# Reading a nanobody interface with a DUF4258 protein

The starting design is a 119-residue nanobody (VHH) set against a DUF4258 domain-containing protein from Planctomycetia. All structures and outcomes here come from a structural model: they are plausible predictions that no experiment has checked.

Target sequence: MRHRFLWDDEPDIGNVDHIAEHGLTTDDVESAFEDIQKHTTSRSSGRPAIWGVTDDGRMIFVAYEVIDKDENLIYVHTAFEKESD

Starting nanobody: QVQLVESGGGLVQAGGTLKLSCAASGSVSRIILMAWYRQAPGKQRELVASILSDGDTNYADSVKGRFTISKDNAENTLYLRMNSLKPEDTAVYYCKAIKLGYPLGYTYWGQGTQVTVSS

The two are predicted to dock like this:
């Protein structure tokens, strides 16, 4: 079952704006879930996380929460690109 | 709070059609998922179909091609059109809604409507 995403576009408090602060779109995050390199956990929150590759080849970290297991529905809490330096 | 009320169930012969409705009322803003589940006697409740606020739909394999989920956003009403009904579709059908709450979603269920398919 593919991942389904809850995107909250409420200005300032929603996760769409939060990932946009890191230069990422909802499409970037969704594409990374189609090319997962590693499953891990967020050190700061203990939430499940992945490292994945976007369609344009960027390695990104995504921390999320499972909202509904039956629907495979997730809420992305944060996402950011792997730093090169 | 969200209240969900199902209707449209009943007795129908195999091969028939029914249309279920689920009216949502109360604080209906920010509902991000609505779904139909069903529970037959002696079985666990199972997902039948769901629809996200962006229109993305999902169907159980057993109902694909026969059932259609839809939502009227103006009336906050979820529908399930059931074609080519089989005795195996006999169950209580439940409406589910997930409302976005910061930081978690809230789940609401209806009381259910009986669908009985006779051969």
């Amino acid at each position: 079952m593919r991942h389904r995403f809850l995107w909250d576009d409420e200005p300032d408090i929603g996760n769409v704006d939060h990932i946009a602060e890191h230069g990422l779109t909802t499409d970037d995050v969704e594409s990374a879930f189609e090319d997962i390199q590693k499953h891990t956990t967020s050190r700061s929150s203990g939430r499940p996380a992945i490292w994945g590759v976007t369609d344009d080849g960027r390695m990104i970290f995504v921390a999320y929460e499972v909202i509904d297991k039956d629907e495979n529905l997730i809420y992305v809490h944060t996402a950011f690109e792997k730093e090169s330096d | 709070q969200v209240q969900l009320v199902e209707s449209g169930g009943g007795l129908v012969q195999a091969g028939g059609t029914l249309k279920l409705s689920c009216a949502a009322s109360g604080s209906v803003s920010r509902i991000i998922l609505m779904a139909w589940y069903r529970q037959a006697p002696g079985k666990q409740r199972e997902l039948v179909a769901s629809i996200l606020s962006d229109g993305d739909t999902n169907y159980a394999d057993s109902v694909k091609g026969r059932f259609t989920i839809s939502k009227d956003n103006a009336e906050n009403t979820l529908y399930l059109r059931m074609n080519s009904l089989k005795p195996e579709d006999t169950a209580v059908y439940y409406c589910k809604a997930i409302k976005l709450g910061y930081p978690l979603g809230y789940t609401y269920w209806g009381q259910g409507t009986q669908v009985t398919v006779s051969s």

Numbering runs sequentially along each chain, without an antibody numbering scheme. The nanobody engages the target with its three binding loops, the CDRs, and part of its framework. In CDR1, R30 forms salt bridges with target D8 and E10, I32 rests on target L6, and L33 lies against target E71. In CDR2, S50, L52 and D56 surround target R4. Framework Y37 hydrogen-bonds to target D70, and framework L47 meets target E71. In CDR3, K96 and I98 contact target D68, L100 covers target L6 and D8, and L104 reaches target E65.

Every replacement is made in the binder. Each design is built from, and compared with, the best one so far, called the incumbent.

## The loops around target R4 and E71

Suppose R30->S, S50->T and L104->F are present. Does the nanobody become a poorer binder?

Prediction: Yes, a much poorer one. The model cannot place it reliably on the target. Serine lacks the charge and reach that let R30 pair with target D8 and E10. Threonine adds a methyl group where S50 hydrogen-bonds to target R4 and E71, and phenylalanine puts a rigid ring beside target E65. Any of these could contribute.

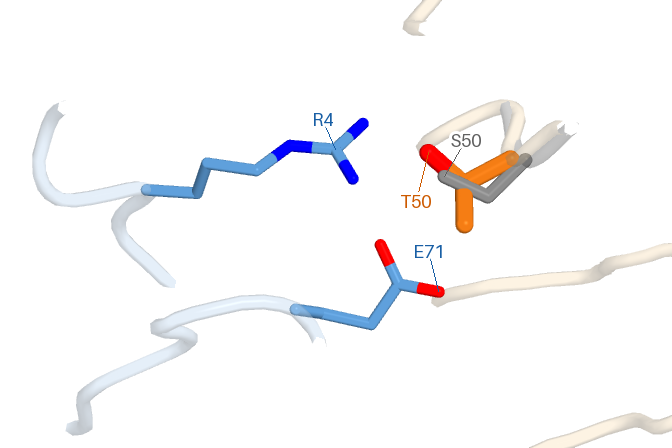
S50->T is laid onto the earlier pose near target R4 and E71, with the old side chain gray, the new one orange and target residues blue. Throughout, dashed lines are the polar contacts of just the one model drawn; the text follows the consensus of the predictions, so the two can differ.

Assuming a design with L33->W and I51->E is built, does it beat the incumbent?

Prediction: Probably not; it falls short. No dependable binding arrangement emerges. Tryptophan may be too large for the space L33 fills against target E71. I51, in CDR2, only grazes target R4, and a charge there might unsettle the nanobody's own packing.

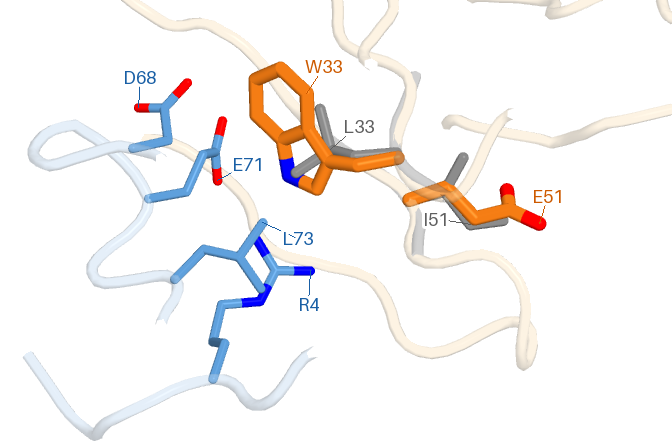
L33->W and I51->E are overlaid on the earlier pose beside target R4, D68, E71 and L73.

Does D54->Y enhance binding to the target?

Prediction: No, binding is essentially unaltered. D54, in CDR2, has no lasting contact, whereas tyrosine hydrogen-bonds to the backbone of target F5. Binder I98 also gains a contact with target I67. The ring seems to fit, but extra contacts do not guarantee a gain, and the incumbent stays.

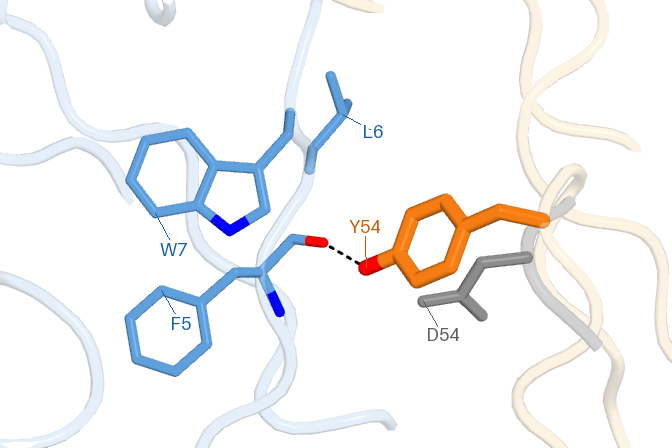
D54->Y is shown with target F5, L6 and W7.

In your opinion, do L52->D and T57->N push affinity up or down?

Prediction: Down, sharply. The position of the binder becomes uncertain. L52 lies against target R4, while T57 only brushes it. Aspartate might look like a natural partner for arginine, but it removes a nonpolar surface that can support arginine's long side chain. That is a possible cause, though the two replacements are not separated.

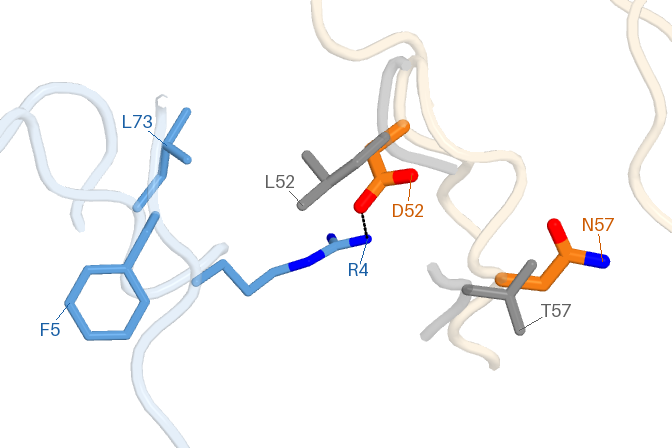
L52->D and T57->N appear with target R4, F5 and L73.

True or false: relative to the incumbent, A35->M with N58->I favors binding.

Prediction: False; the pair strongly disfavors it. The model finds no convincing complex. A35 in CDR1 sits at the fringe of target E71, and N58 in CDR2 at the fringe of target R4 and E71. Methionine may crowd a space suited to alanine, but such faint contacts do not explain the loss.

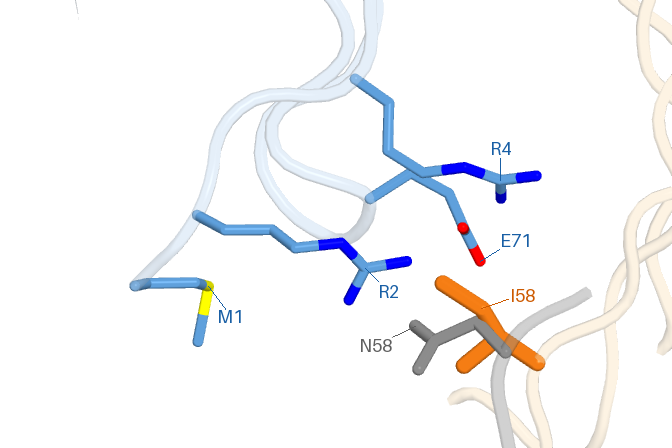
N58->I is shown near target M1, R2, R4 and E71.

Would one anticipate a design with N58->D and L104->R to bind less well than the incumbent?

Prediction: Yes, much weaker binding is anticipated. The binder has no well-defined placement. On paper, aspartate complements target R4 and arginine complements target E65. However, target E71 is also near position 58, and arginine gives up leucine's nonpolar surface. Opposite charges nearby are no assurance of a good fit.

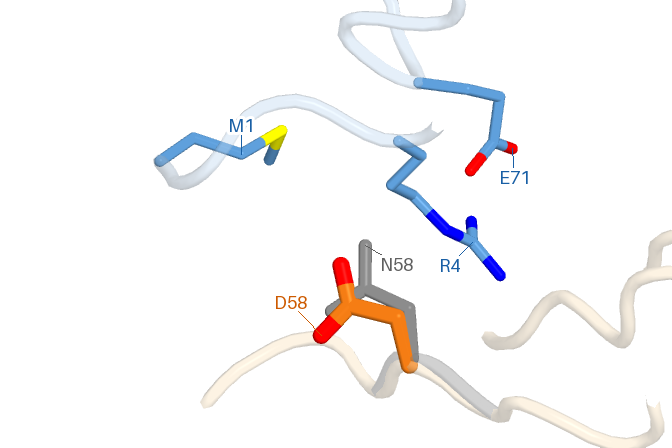
N58->D is superimposed on the earlier pose with target M1, R4 and E71.

## CDR3 over target L6 and D8

Suppose L100->P is present. Does the nanobody become a poorer binder?

Prediction: Yes, a poorer one. The contact of L100 with target L6 and D8 gives way to an uncertain complex. Proline has less reach and restricts the backbone, so it may both uncover this patch and reshape CDR3.

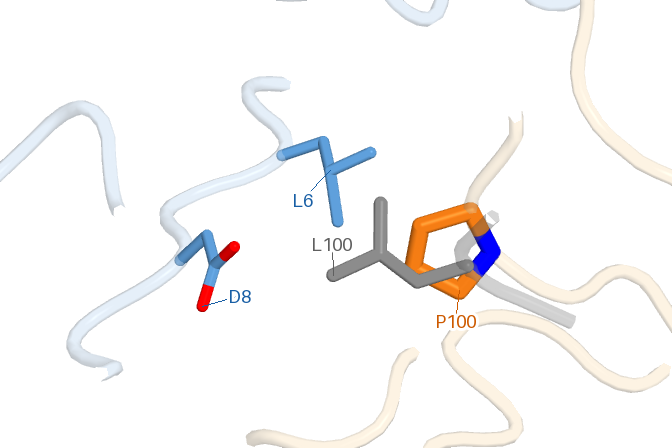
L100->P is laid onto the earlier pose beside target L6 and D8.

Assuming the L100->V design is built, does it beat the incumbent?

Prediction: Probably not; it falls far short. Again the model cannot settle on an arrangement. Valine is nonpolar like leucine, but shorter and branched closer to the backbone. Together with proline, it suggests that position 100 needs enough length to reach target L6 and D8.

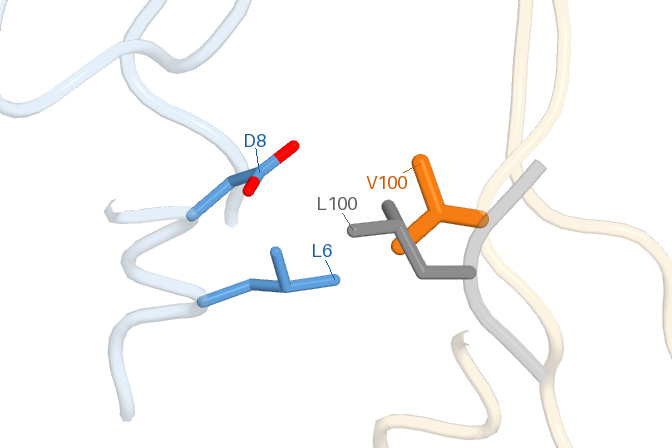
L100->V is shown with target L6 and D8.

## CDR2 along the target's first strand

Does D56->W enhance binding to the target?

Prediction: No, it greatly reduces binding. The docking becomes unreliable. D56 holds target R4 through both a salt bridge and a backbone hydrogen bond. Tryptophan removes the negative charge and adds considerable bulk, and either could disturb that grip.

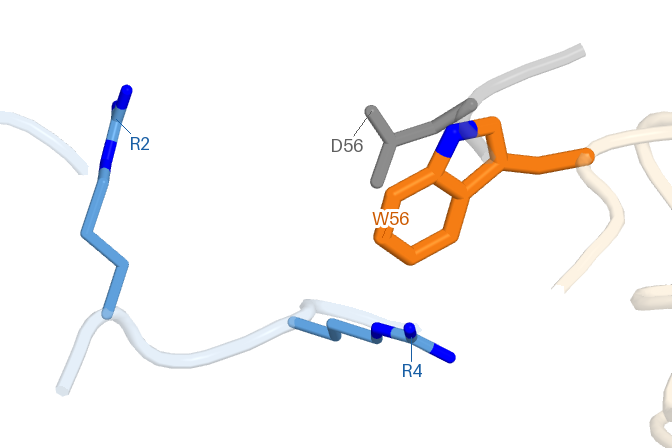
D56->W appears with target R2 and R4.

What is your view: do S50->Q and L52->D move affinity up or down?

Prediction: Down, by a large margin. No clear binding mode remains. The small S50 hydrogen-bonds to both target R4 and E71, and glutamine may be too long to do so. L52 again loses its nonpolar surface beside target R4. Both designs containing L52->D fare badly, which casts suspicion on it without isolating it.

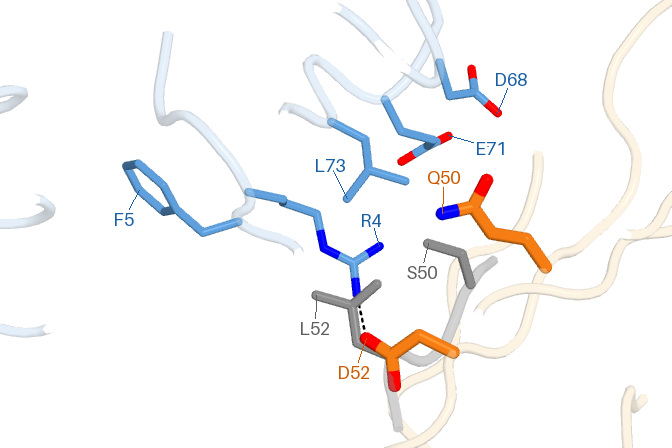
S50->Q and L52->D are shown among target R4, F5, D68, E71 and L73.

True or false: relative to the incumbent, T57->I with N58->D favors binding.

Prediction: True. This design becomes the incumbent. Both new side chains lightly touch target R2 and R4, and position 58 no longer brushes target E71. Binder Y37 shifts its hydrogen bond from target D70 to E71, while binder R30 loses its salt bridge with target E10.

Aspartate may suit the two arginines, but the contacts give no clear explanation and neither replacement earns sole credit. N58->D is evidently tolerable in this setting, so its earlier showing may owe more to L104->R.

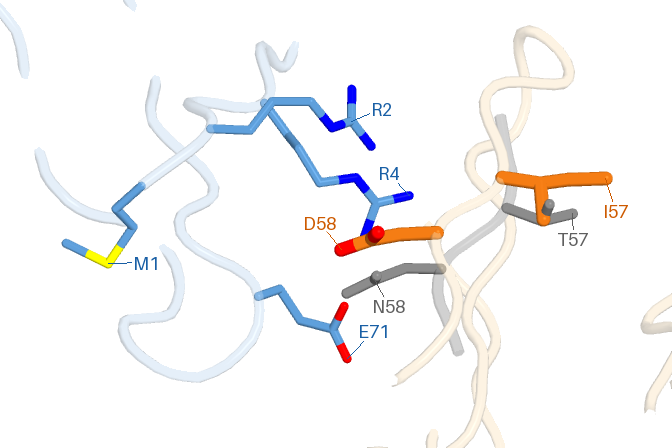
T57->I and N58->D are shown with target M1, R2, R4 and E71.

## CDR1, CDR3 and the patch around target L6

Would one anticipate a design with A35->N and I98->R to bind less well than the incumbent?

Prediction: Yes, far weaker binding is anticipated. The model loses a trustworthy fit. I98 lies against target D68, and arginine, despite its complementary charge, may not fit the same space. Asparagine also enlarges A35 near target E71. Both designs that enlarge position 35 do poorly, though each includes another replacement.

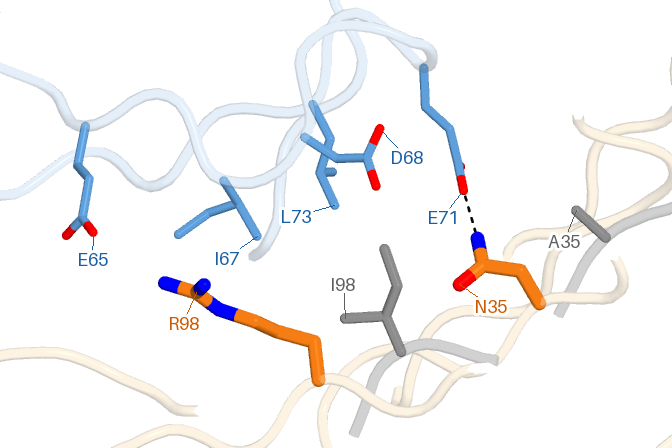
I98->R and A35->N appear with target E65, I67, D68, E71 and L73.

Suppose I32->K and P103->G are present. Does the nanobody become a poorer binder?

Prediction: No, a better one. Both replacements are carried forward. K32 keeps the contact I32 makes with target L6, presumably using the nonpolar stem of lysine. P103 in CDR3 has no persistent contact, whereas G103 just reaches target E65. A more flexible loop or added positive charge facing an acidic target could help, but the contacts change too little to say.

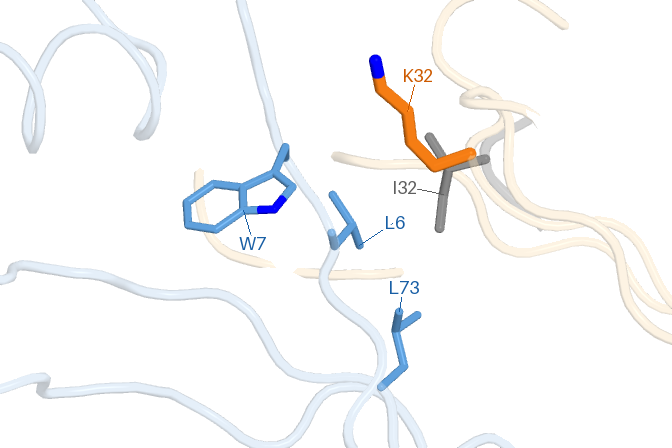
I32->K is shown beside target L6, W7 and L73.

Assuming a design with R30->K and D54->Y is built, does it beat the incumbent?

Prediction: Probably not; they are about even. In this incumbent R30 again pairs with both target D8 and E10, and lysine preserves both salt bridges. Y54 hydrogen-bonds to the backbone of target F5 and leans on target W7. The pair seems compatible with the interface but is not adopted here.

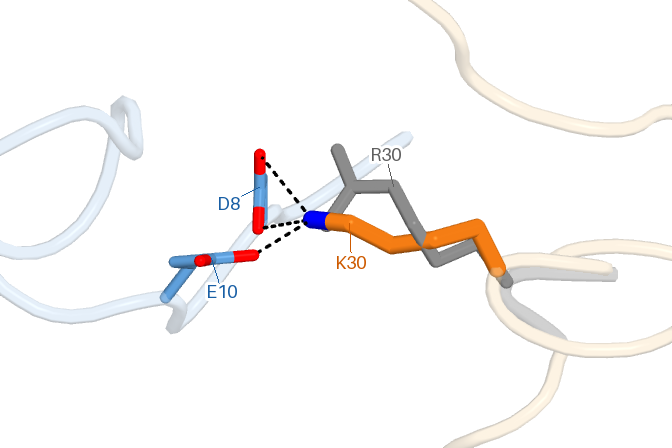
R30->K is shown with target D8 and E10.

Does the combination of R30->K, D54->Y and G105->A enhance binding?

Prediction: Yes, it enhances binding. All three replacements enter the incumbent. K30 keeps the salt bridges with target D8 and E10, while Y54 hydrogen-bonds to the backbone of target F5 and nestles against target F5 and W7. In CDR3, A105 makes firm contact with target I67, which glycine only skims.

The previous design differs only in lacking G105->A, so alanine appears to tip the balance in this combination. Its methyl group may fill a small nonpolar gap or steady the loop.

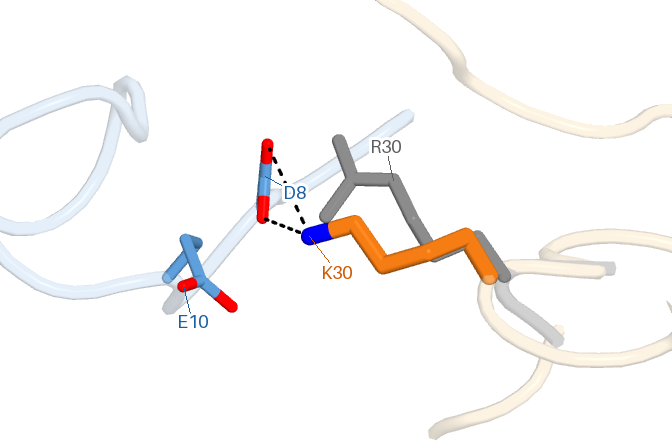
R30->K, from the triple replacement, appears beside target D8 and E10.

## CDR2 and CDR3 across the target's strands

In your opinion, does D58->W push affinity up or down?

Prediction: Up. W58 is carried forward. In the incumbent, D58 rests against target R4; tryptophan covers both target R4 and M1. Binder L47 also gains contact with target M1, although binder D56 loses its backbone hydrogen bond to target R4. A broad aromatic face can lie against both arginine and methionine, which seems more valuable here than a negative charge.

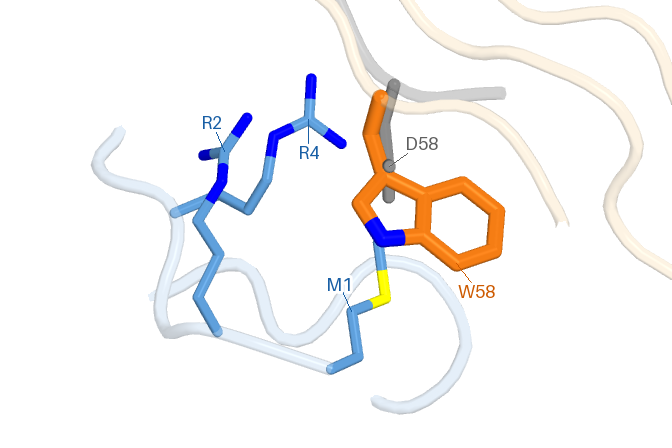
D58->W is shown with target M1, R2 and R4.

True or false: relative to the incumbent, I51->V favors binding.

Prediction: False; binding is practically unaffected. Both side chains make only glancing contact with target R4. Valine retains the branched, nonpolar character of isoleucine, so probably little changes. The incumbent keeps I51.

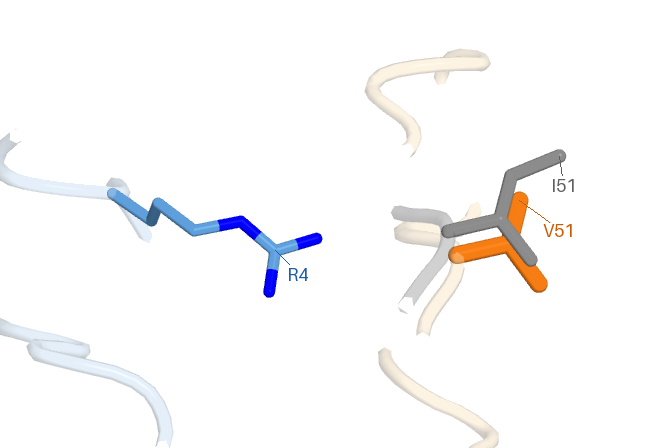
I51->V appears beside target R4.

Would one anticipate a design with K32->G, Y54->L and K96->L to bind less well than the incumbent?

Prediction: Yes, considerably weaker binding is anticipated. G32 retains only a trace of the contact with target L6. L54 loses the hydrogen bond to the backbone of target F5 and merely grazes target W7. L96 gives up the salt bridges with target D68 and E71 and finds no stable partner.

The surrounding interface shifts too. Binder Y37 leaves target D70 and E71 for a hydrogen bond to D68, and binder L47 leaves target M1. New contacts, binder L100 with target Y75 and binder Y102 with target I13, apparently fail to compensate. No single replacement can be blamed.

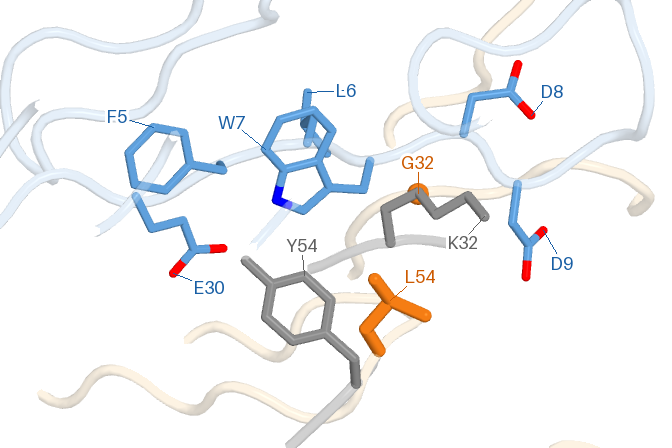
Y54->L and K32->G are shown with target F5, L6, W7, D8, D9 and E30.

Suppose L100->W is present. Does the nanobody become a poorer binder?

Prediction: No, a better one. It becomes the incumbent. W100 keeps leucine's contacts with target L6 and D8 and extends to target I67 and Y75, although binder K30 loses its salt bridge with target D8. This fits the proline and valine results: the patch seems to reward reach and a broad nonpolar surface.

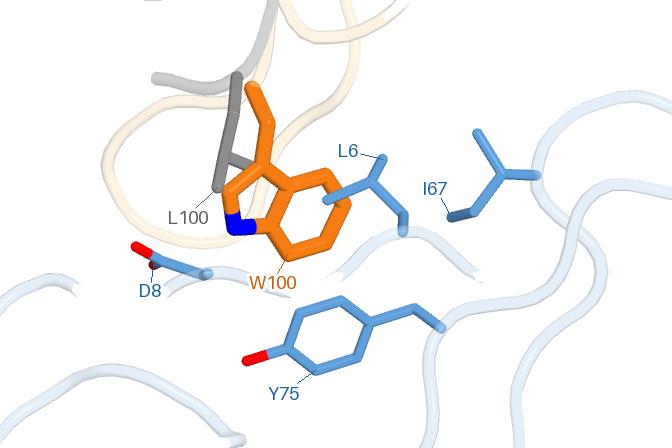
L100->W is shown with target L6, D8, I67 and Y75.

## The whole interface

That design is the best overall. It carries R30->K, I32->K, D54->Y, T57->I, N58->W (by way of aspartate), L100->W, P103->G and G105->A. It is predicted to bind far better than the start, and its modelled interface is well defined.

Final nanobody: QVQLVESGGGLVQAGGTLKLSCAASGSVSKIKLMAWYRQAPGKQRELVASILSYGDIWYADSVKGRFTISKDNAENTLYLRMNSLKPEDTAVYYCKAIKWGYGLAYTYWGQGTQVTVSS

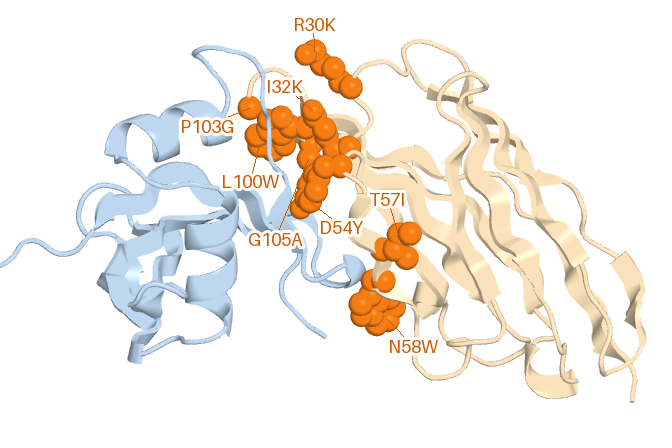
The final complex shows the target in pale blue, the binder in pale orange and the side chains that differ from the start as orange spheres.

The predictions favor large aromatic side chains at two binder positions: W100 over target L6, D8, I67 and Y75, and W58 against target M1 and R4. These are the two gains traced to lone replacements. A105 appears helpful near target I67, while Y54 fits against target F5 and W7 without improving the prediction by itself.

Around target R4, the favored designs keep a small hydrogen-bonding S50, a nonpolar L52 and an acidic D56. In the final model D56 pairs with both target R2 and R4, and the backbone of binder I57 hydrogen-bonds to target R2. The acidic parts of the target meet positive binder residues, with K30 at target E10 and K96 at target D68 and E71. Binder K32, L33, Y37, L47 and I98 complete the packing, and Y37 also hydrogen-bonds to target E71.

The predictions argue against shortening the side chain at binder position 100 or putting tryptophan in place of D56. Less certainly, because these changes come in combinations, they discourage enlarging L33, A35 or S50, removing the positive charge at 30 or 96, and swapping L52, I98 or L104 for a charged residue simply because an opposite charge lies nearby.